# Mutating a minibinder against the G39P N-terminal domain-containing protein

The target was the replicative helicase inhibitor G39P N-terminal domain-containing protein.

Target sequence: MTEWIETSALVLAKCASNDPWFPNPSQAMVIAWAEIFSTSHLTREDLLAGVTRAYRTEDAGYRPLPASIVKHARAGYFESLADLPDERRESMEDAAHALMEIGIQPPDAHKYVRRIVLGRTPPFQLTTEQDTEFRDILAERQAIKSMPPKPLDVSRAFHRPTPSKASDAQP

Starting binder sequence: MTEEQVKKFFELKPDLKEEALFYEDKDDLFIYIWDKLVDIAKNGPDEEKKEKAKELLKEMPKDPGDYDPDEEQ

Modelled complex:
């Protein structure tokens, strides 16, 4: 609950930053919004991005309600997922398959990887053993996929789709 | 999602049929299908499949953020 109280306060502060007439939130308001956010299954980052999306896309006279912020946060989450580069979408599939290999059911695996690929808190926790196995399998899949008989170049890993050799590759 | 929409999706991606059987939650299945359709629309193997994916996306709710998992029980 303390985490959600802090999140609610941050969300309300961000609303005030977007609207100079936004009222100073009471303690009761912070608690009420925290309660709504605590059941949203959204992270602090999702909810703060939701405030930005709301004020960017809503018309004049928009009144930020907690349900409206949750709606915008969720929509922004799916938009971010849709805008992922192809490489990140492939990583998402590899991670989902890695989780399935360690016994995670497909729906949970896909939920988990969607959060990871966006750099967000996953919707559930892996055990230490699961996390270790997941990381090992993912690293193996990434190494195999990135290694067309040639060892991975550190420059290539550092220079995303444009490694020195790849930029010199034949058409 | 209607059963007809789900059927049309599996015509595009029959290889996902077995995986989709694990989905007991309608909202999780919706998100799964939506994400796969977005991927097909962007990266599909041919223009016909891309167009079918785009058509199905237009038939789905306009904003996935409006889809409340507790609303349509």

Nothing was measured at the bench: every structure and every outcome here is a computed prediction.

## 1. Tyr23Gln

Predicted binding was reduced by Tyr23Gln, and the starting design remained the running best. The binder's Tyr23, in the loop after helix 2, had rested against target Pro107. Aromatic rings stack well on proline, and a flexible, polar glutamine is probably a poor substitute. The mutant could not be placed reliably on the target.

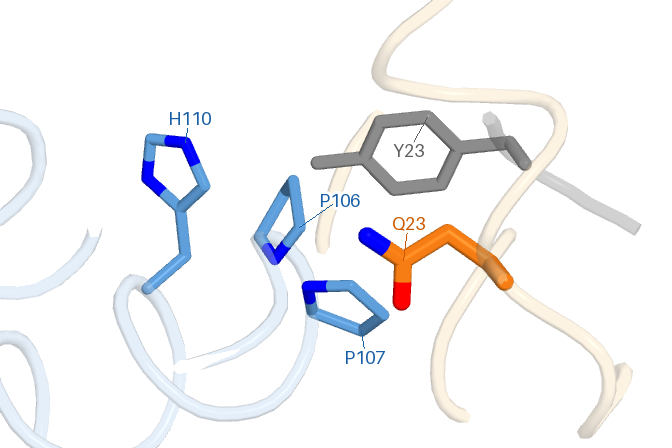
Tyr23Gln beside target Pro106, Pro107 and His110, with the old side chain gray, the new one orange and target residues blue. These views use one predicted model apiece and draw its polar contacts as dashes; a bond that most other predictions lack is treated as absent in the text.

## 2. Asp63Leu

The Asp63Leu mutant was less likely to bind, by the model, and was dropped. Asp63, in binder helix 4, had only grazed target Ala75, yet with leucine there the binding mode became uncertain. So marginal a contact does not explain the result.

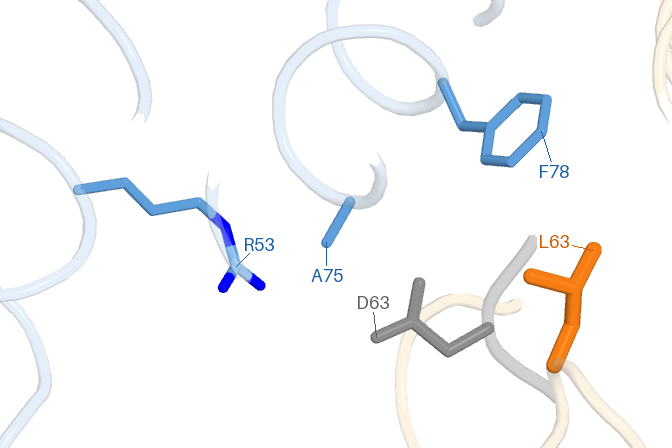
Asp63Leu with target Arg53, Ala75 and Phe78.

## 3. Trp34Phe and Lys36Asn

Together, Trp34Phe and Lys36Asn were computed to be unfavorable, so neither was kept. In binder helix 3, Trp34 had packed against target Phe78, while Lys36 formed a salt bridge with target Glu93. Phenylalanine offers less ring surface than tryptophan, and asparagine is short and uncharged. Either change could account for the lack of a well-defined complex.

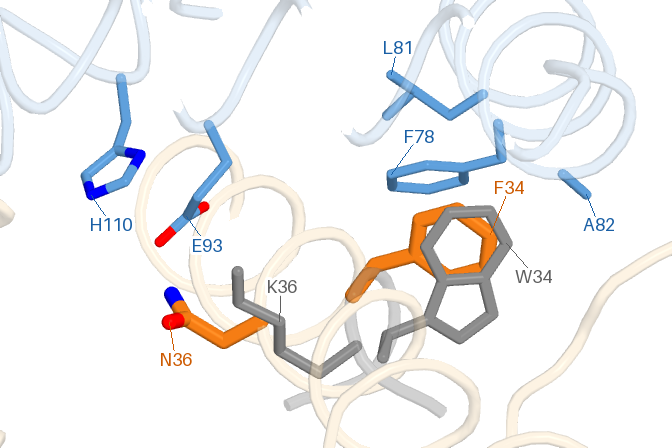
Trp34Phe and Lys36Asn with target Phe78, Leu81, Ala82, Glu93 and His110.

## 4. Ile31Leu

Ile31Leu gave a predicted loss against the starting design and was set aside. Ile31, on binder helix 3, had lain against target Phe78 and Arg114, and the leucine version had no dependable placement. The two side chains are equally large and similarly hydrophobic but branch at different carbons, which suggests that this spot is sensitive to shape.

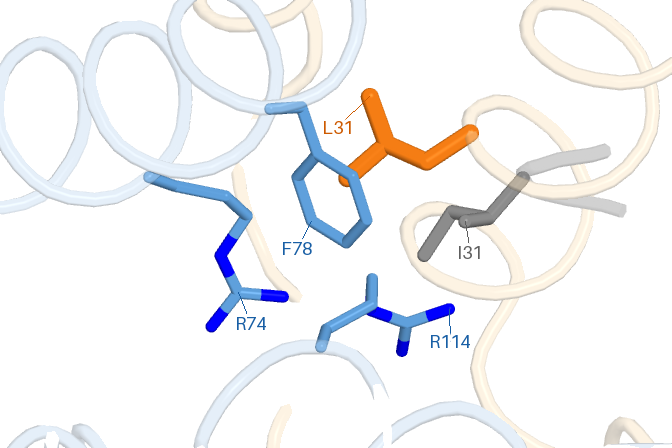
Ile31Leu with target Arg74, Phe78 and Arg114.

## 5. Tyr23Val

Tyr23Val was expected to reduce affinity, leaving the running best as it was. The model could not settle on an arrangement for this mutant. Valine is nonpolar, unlike the glutamine tried earlier, but it is short and has no flat face to lay on target Pro107. Hydrophobicity alone did not seem enough to replace the binder's ring.

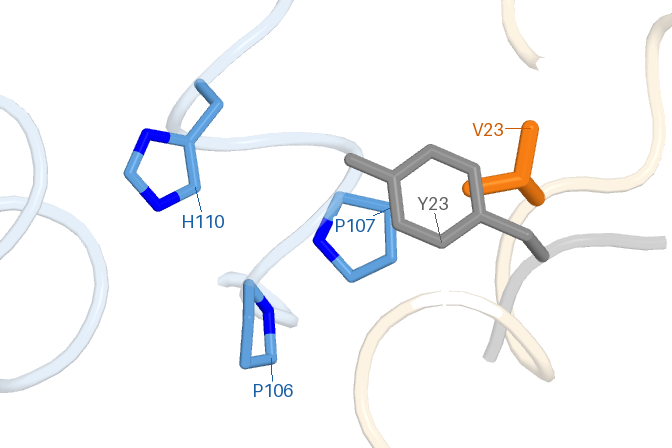
Tyr23Val with target Pro106, Pro107 and His110.

## 6. Pro61Glu

Predicted binding improved with Pro61Glu, which became the running best. Neither proline nor glutamate at this position in binder helix 4 made a consistent contact with the target, but the binder as a whole shifted. Its Asp25 gained a hydrogen bond to target His41, and both Asp25 and Asp28 packed against that histidine. Meanwhile, binder Pro64 left target Phe78, and binder Asp66 lost its salt bridge to target Lys71.

The benefit was presumably indirect. Proline restricts the backbone and lacks an amide hydrogen, so replacing it may have let helix 4 settle differently.

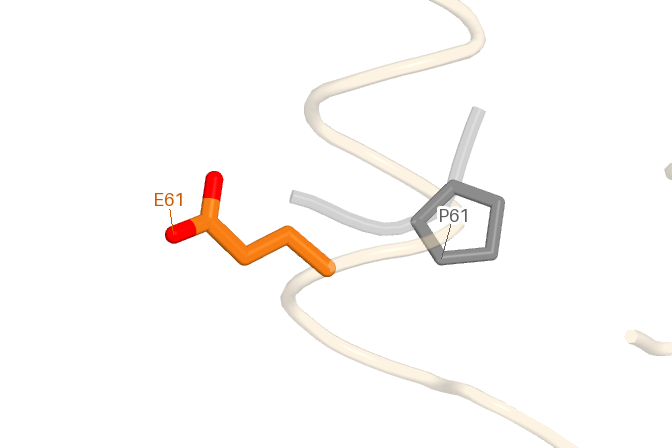
Pro61Glu, with no target residue near enough to be drawn.

## 7. Asp25Pro and Val38Ile

Combining Asp25Pro with Val38Ile brought a large predicted loss, and the Pro61Glu design stayed ahead. Asp25, in the loop before binder helix 3, had been hydrogen-bonded to target His41, a role that proline's side chain cannot fill. Val38, within that helix, had sat against target Ala82, where an extra carbon might crowd the fit. No trustworthy complex emerged, and the two effects could not be separated.

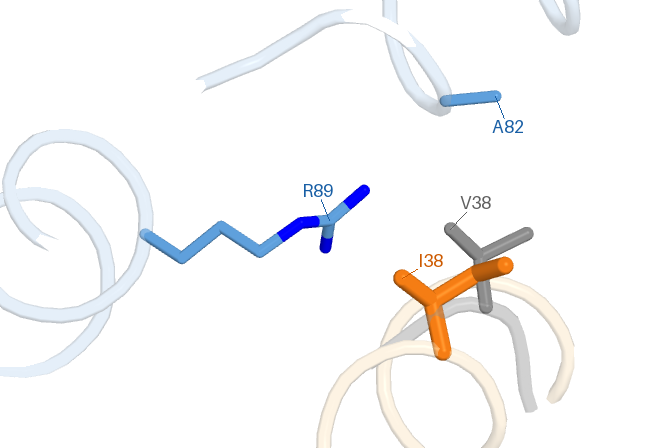
Val38Ile with target Ala82 and Arg89.

## 8. Asp25Ile and Tyr32Phe

The mutant carrying Asp25Ile and Tyr32Phe was far less likely to bind, by the model, and was discarded. Its position on the target was unresolved. Isoleucine, like proline, cannot reproduce the hydrogen bond from binder Asp25 to target His41. Tyr32, in binder helix 3, had packed against target His110, and phenylalanine keeps that ring while losing the hydroxyl. Removing Asp25 was common to this mutant and the previous one, but each had a second mutation that could have been responsible.

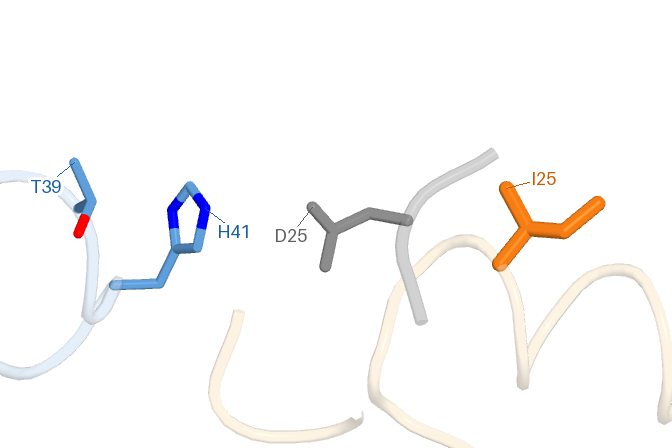
Asp25Ile with target Thr39 and His41.

## 9. Asp39Tyr

Asp39Tyr was computed to be strongly unfavorable and was not carried forward. Asp39, in binder helix 3, had made a salt bridge with target Arg89. Tyrosine removed the charge and added considerable bulk, and the mutant found no convincing binding mode. The simplest inference is that this position needs a compact acidic partner for the arginine.

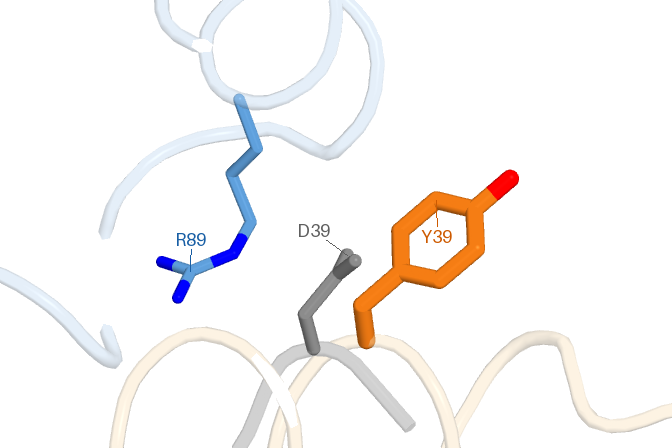
Asp39Tyr with target Arg89.

## 10. Asp27Ser and Asp35Glu

Predicted binding fell sharply with Asp27Ser and Asp35Glu, so the running best stood. Both positions lie in binder helix 3. Asp27 had formed a salt bridge with target Arg74, which serine cannot maintain. Asp35 had packed against target Leu81 and Arg114 and engaged target Arg89 through a salt bridge and a backbone hydrogen bond, but it also sat near the like charge of target Glu93.

A longer glutamate might have worsened that repulsion, or the missing charge at position 27 might have mattered more. The modelled complex was too uncertain to tell.

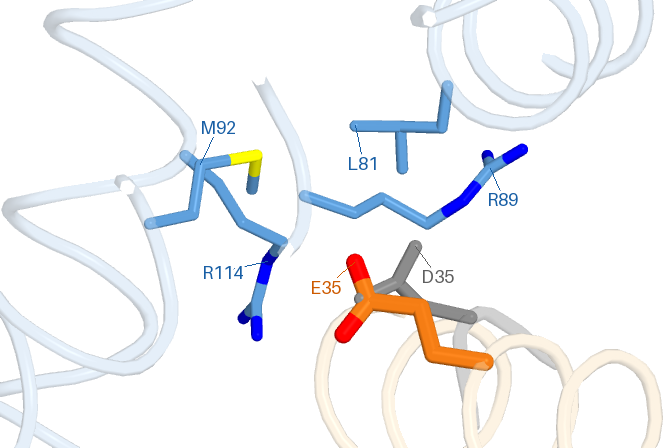
Asp35Glu with target Leu81, Arg89, Met92 and Arg114.

## 11. Tyr23Phe

Tyr23Phe was expected to enhance affinity and joined Pro61Glu in the running best. The new ring packed against target Pro107 as the tyrosine had, and binder Glu19 picked up packing with target Met100. Phenylalanine preserves the flat aromatic face that glutamine and valine lacked. Losing the hydroxyl may have helped because a polar group is costly to bury without a hydrogen-bond partner.

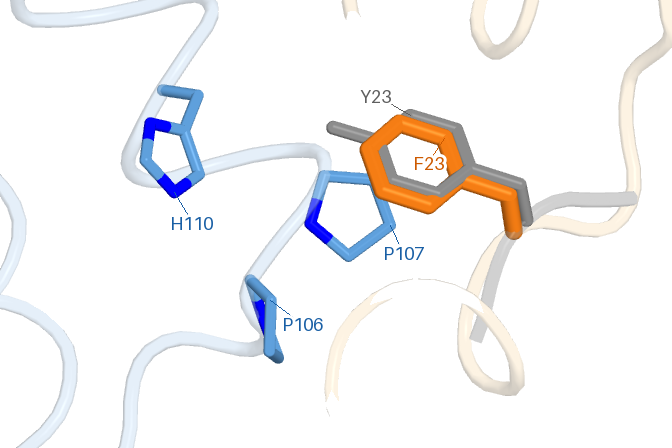
Tyr23Phe with target Pro106, Pro107 and His110.

## 12. Phe23Leu and Lys36Ser

Phe23Leu with Lys36Ser was expected to reduce affinity greatly, and both were rejected. Leucine removed the binder's ring from target Pro107, while serine removed the charge that had paired with target Glu93. The model gave no firm placement. The result fitted the earlier predicted losses with nonaromatic residues at position 23 and with asparagine at 36, though it could not be assigned to either mutation.

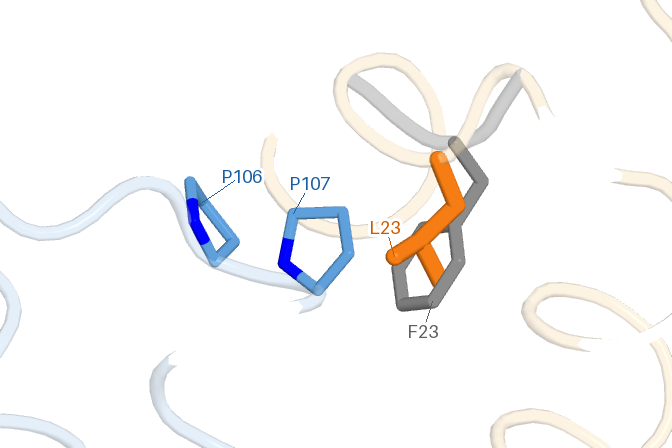
Phe23Leu, laid onto the earlier design's pose, with target Pro106 and Pro107.

## 13. Phe22Leu and Asp28Gln

A large predicted loss followed Phe22Leu and Asp28Gln, and the running best was retained. Phe22, in binder helix 2, had covered target Gln105, Pro106 and Pro107, a surface that leucine would probably match less well. Asp28, in binder helix 3, had touched target His41 and formed salt bridges with target Lys111 and Arg114, which neutral glutamine cannot make. Either change might have left the complex as poorly defined as it was.

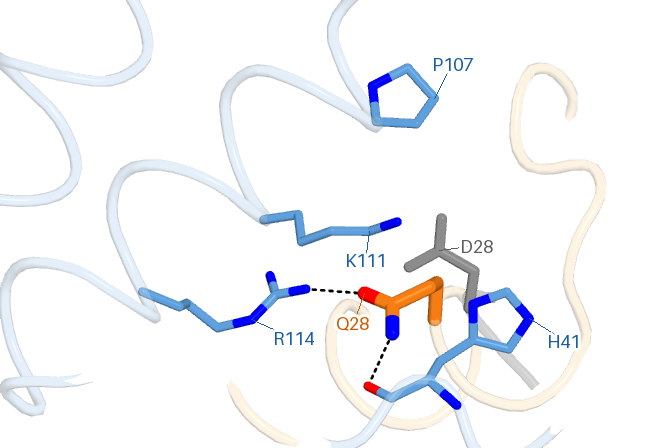
Asp28Gln with target His41, Pro107, Lys111 and Arg114.

## 14. Asp35Tyr and Asp70Glu

Asp35Tyr and Asp70Glu were together computed to be favorable, and both entered the running best. The binder gave up the salt bridge and backbone hydrogen bond between Asp35 and target Arg89. In exchange, Tyr35 packed against target Leu81, Arg89 and Met92 and hydrogen-bonded to the Leu81 backbone. Position 70, in the binder's tail, made no lasting contact with either side chain.

Elsewhere, binder Phe23 reached target Pro106 and binder Trp34 reached target Ala82. Binder Lys42 lost a hydrogen bond to the backbone of target Leu84 and came close to the like charge of target Arg89.

A ring plausibly suits position 35 because leucine, methionine and the stem of an arginine offer a largely nonpolar surface. Neither mutation was tried alone, however, so the credit belongs to the pair.

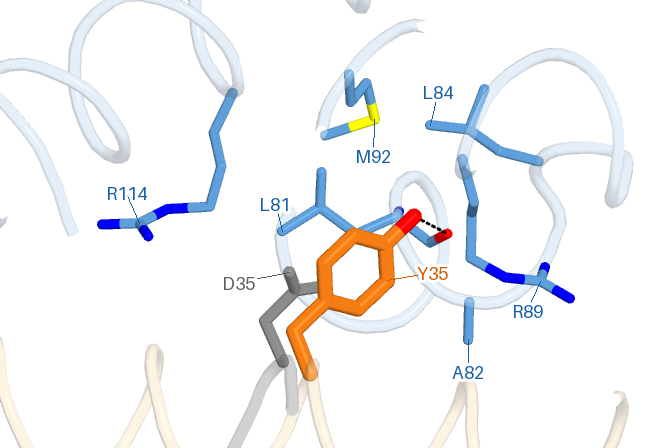
Asp35Tyr with target Leu81, Ala82, Leu84, Arg89, Met92 and Arg114.

## 15. Phe23Tyr

The reversion Phe23Tyr made the binder much less likely to bind, by the model, so phenylalanine was kept. Phe23 had been lying against target Pro106 and Pro107, and restoring the hydroxyl left no reliable pose. This agreed with mutant 11 on a different background and supported the idea that the proline patch prefers a wholly nonpolar ring.

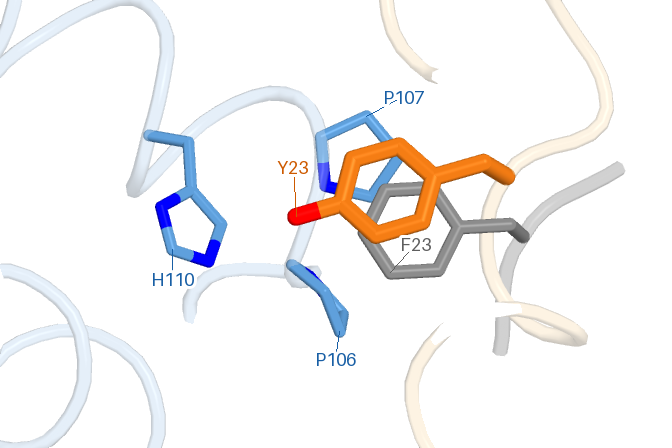
Phe23Tyr with target Pro106, Pro107 and His110.

## 16. Lys42Gln

Predicted binding was greatly reduced by Lys42Gln, and the running best did not change. Lys42, in binder helix 3, had hydrogen-bonded to the backbone of target Ala82 while sitting near the positive charge of target Arg89. Glutamine relieved that repulsion and hydrogen-bonded to Arg89 instead, and binder Asp25 regained a hydrogen bond to target His41.

The exchange looked reasonable, and the contacts do not readily explain so large a drop. Perhaps the lysine's hold on the Ala82 backbone, near the end of a target helix where a positive charge is welcome, outweighed the repulsion.

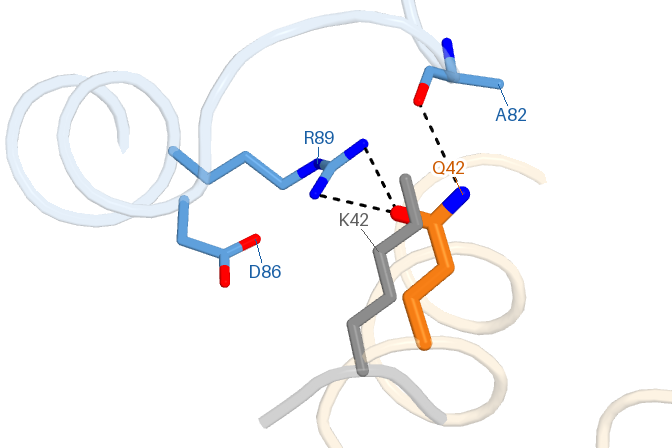
Lys42Gln with target Ala82, Asp86 and Arg89.

## 17. Pro64Ala

Pro64Ala produced a predicted gain and became the running best. Pro64, in binder helix 4, had no persistent target contact in the preceding design, whereas Ala64 packed against target Phe78 as the binder shifted. Binder Ile31 gained packing with target Leu81, and binder Trp34 gained a hydrogen bond to the Phe78 backbone.

In return, Trp34 lost its packing with target Leu81 and Ala82, binder Tyr35 lost its hydrogen bond to the Leu81 backbone, and binder Glu61 approached the like charge of target Glu79. Small, helix-friendly alanine may have allowed a closer fit around Phe78.

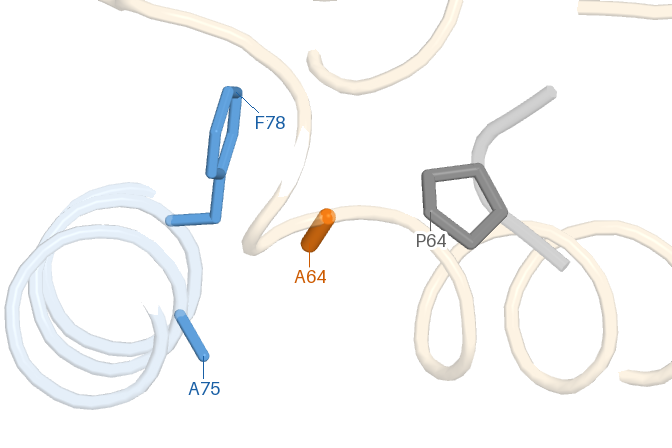
Pro64Ala, with the old binder laid onto the new pose, beside target Ala75 and Phe78.

## The final design and what this target wants

The best design overall carried Tyr23Phe, Asp35Tyr, Pro61Glu, Pro64Ala and Asp70Glu. Its predicted binding was far better than that of the start, and its interface was modelled with confidence.

Final binder sequence: MTEEQVKKFFELKPDLKEEALFFEDKDDLFIYIWYKLVDIAKNGPDEEKKEKAKELLKEMEKDAGDYDPEEEQ

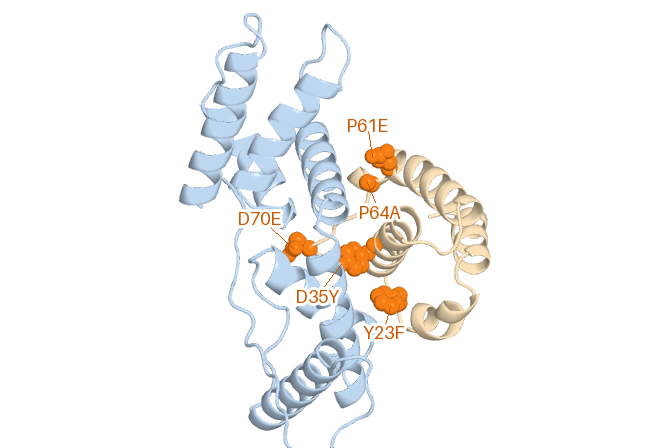
The whole final complex, with the target pale blue, the binder pale orange and side chains that differ from the start as orange spheres.

The predictions favor a binder that covers the target's nonpolar patches with well-fitted side chains. Target Pro106 and Pro107 took aromatic rings from binder positions 22 and 23, with phenylalanine clearly preferred at 23. Target Phe78 was surrounded by binder Phe30, Ile31, Trp34, Ala64, Tyr67 and Pro69. Binder Tyr35 lay against target Arg89 and Met92, with binder Val38 on neighboring target Ala82.

Around this packing, the predictions favor complementary charges: binder Asp39 for target Arg89, binder Asp28 for target Lys111, and binder Lys36 for target Glu93, although only Asp39 was tested alone. Binder Lys42 appears worth keeping for its bond to the target backbone. In the final model, the binder's acidic tail also met the target, with Glu70 contacting target His41, Tyr77 and Arg115, but its contribution was never isolated.

The predictions argue against a hydroxyl or a nonaromatic side chain at binder position 23, leucine at 31 or 63, tyrosine at 39 and glutamine at 42. They also favor glutamate and alanine over the prolines at 61 and 64, a reminder that residues making no direct contact may still decide how the binder sits.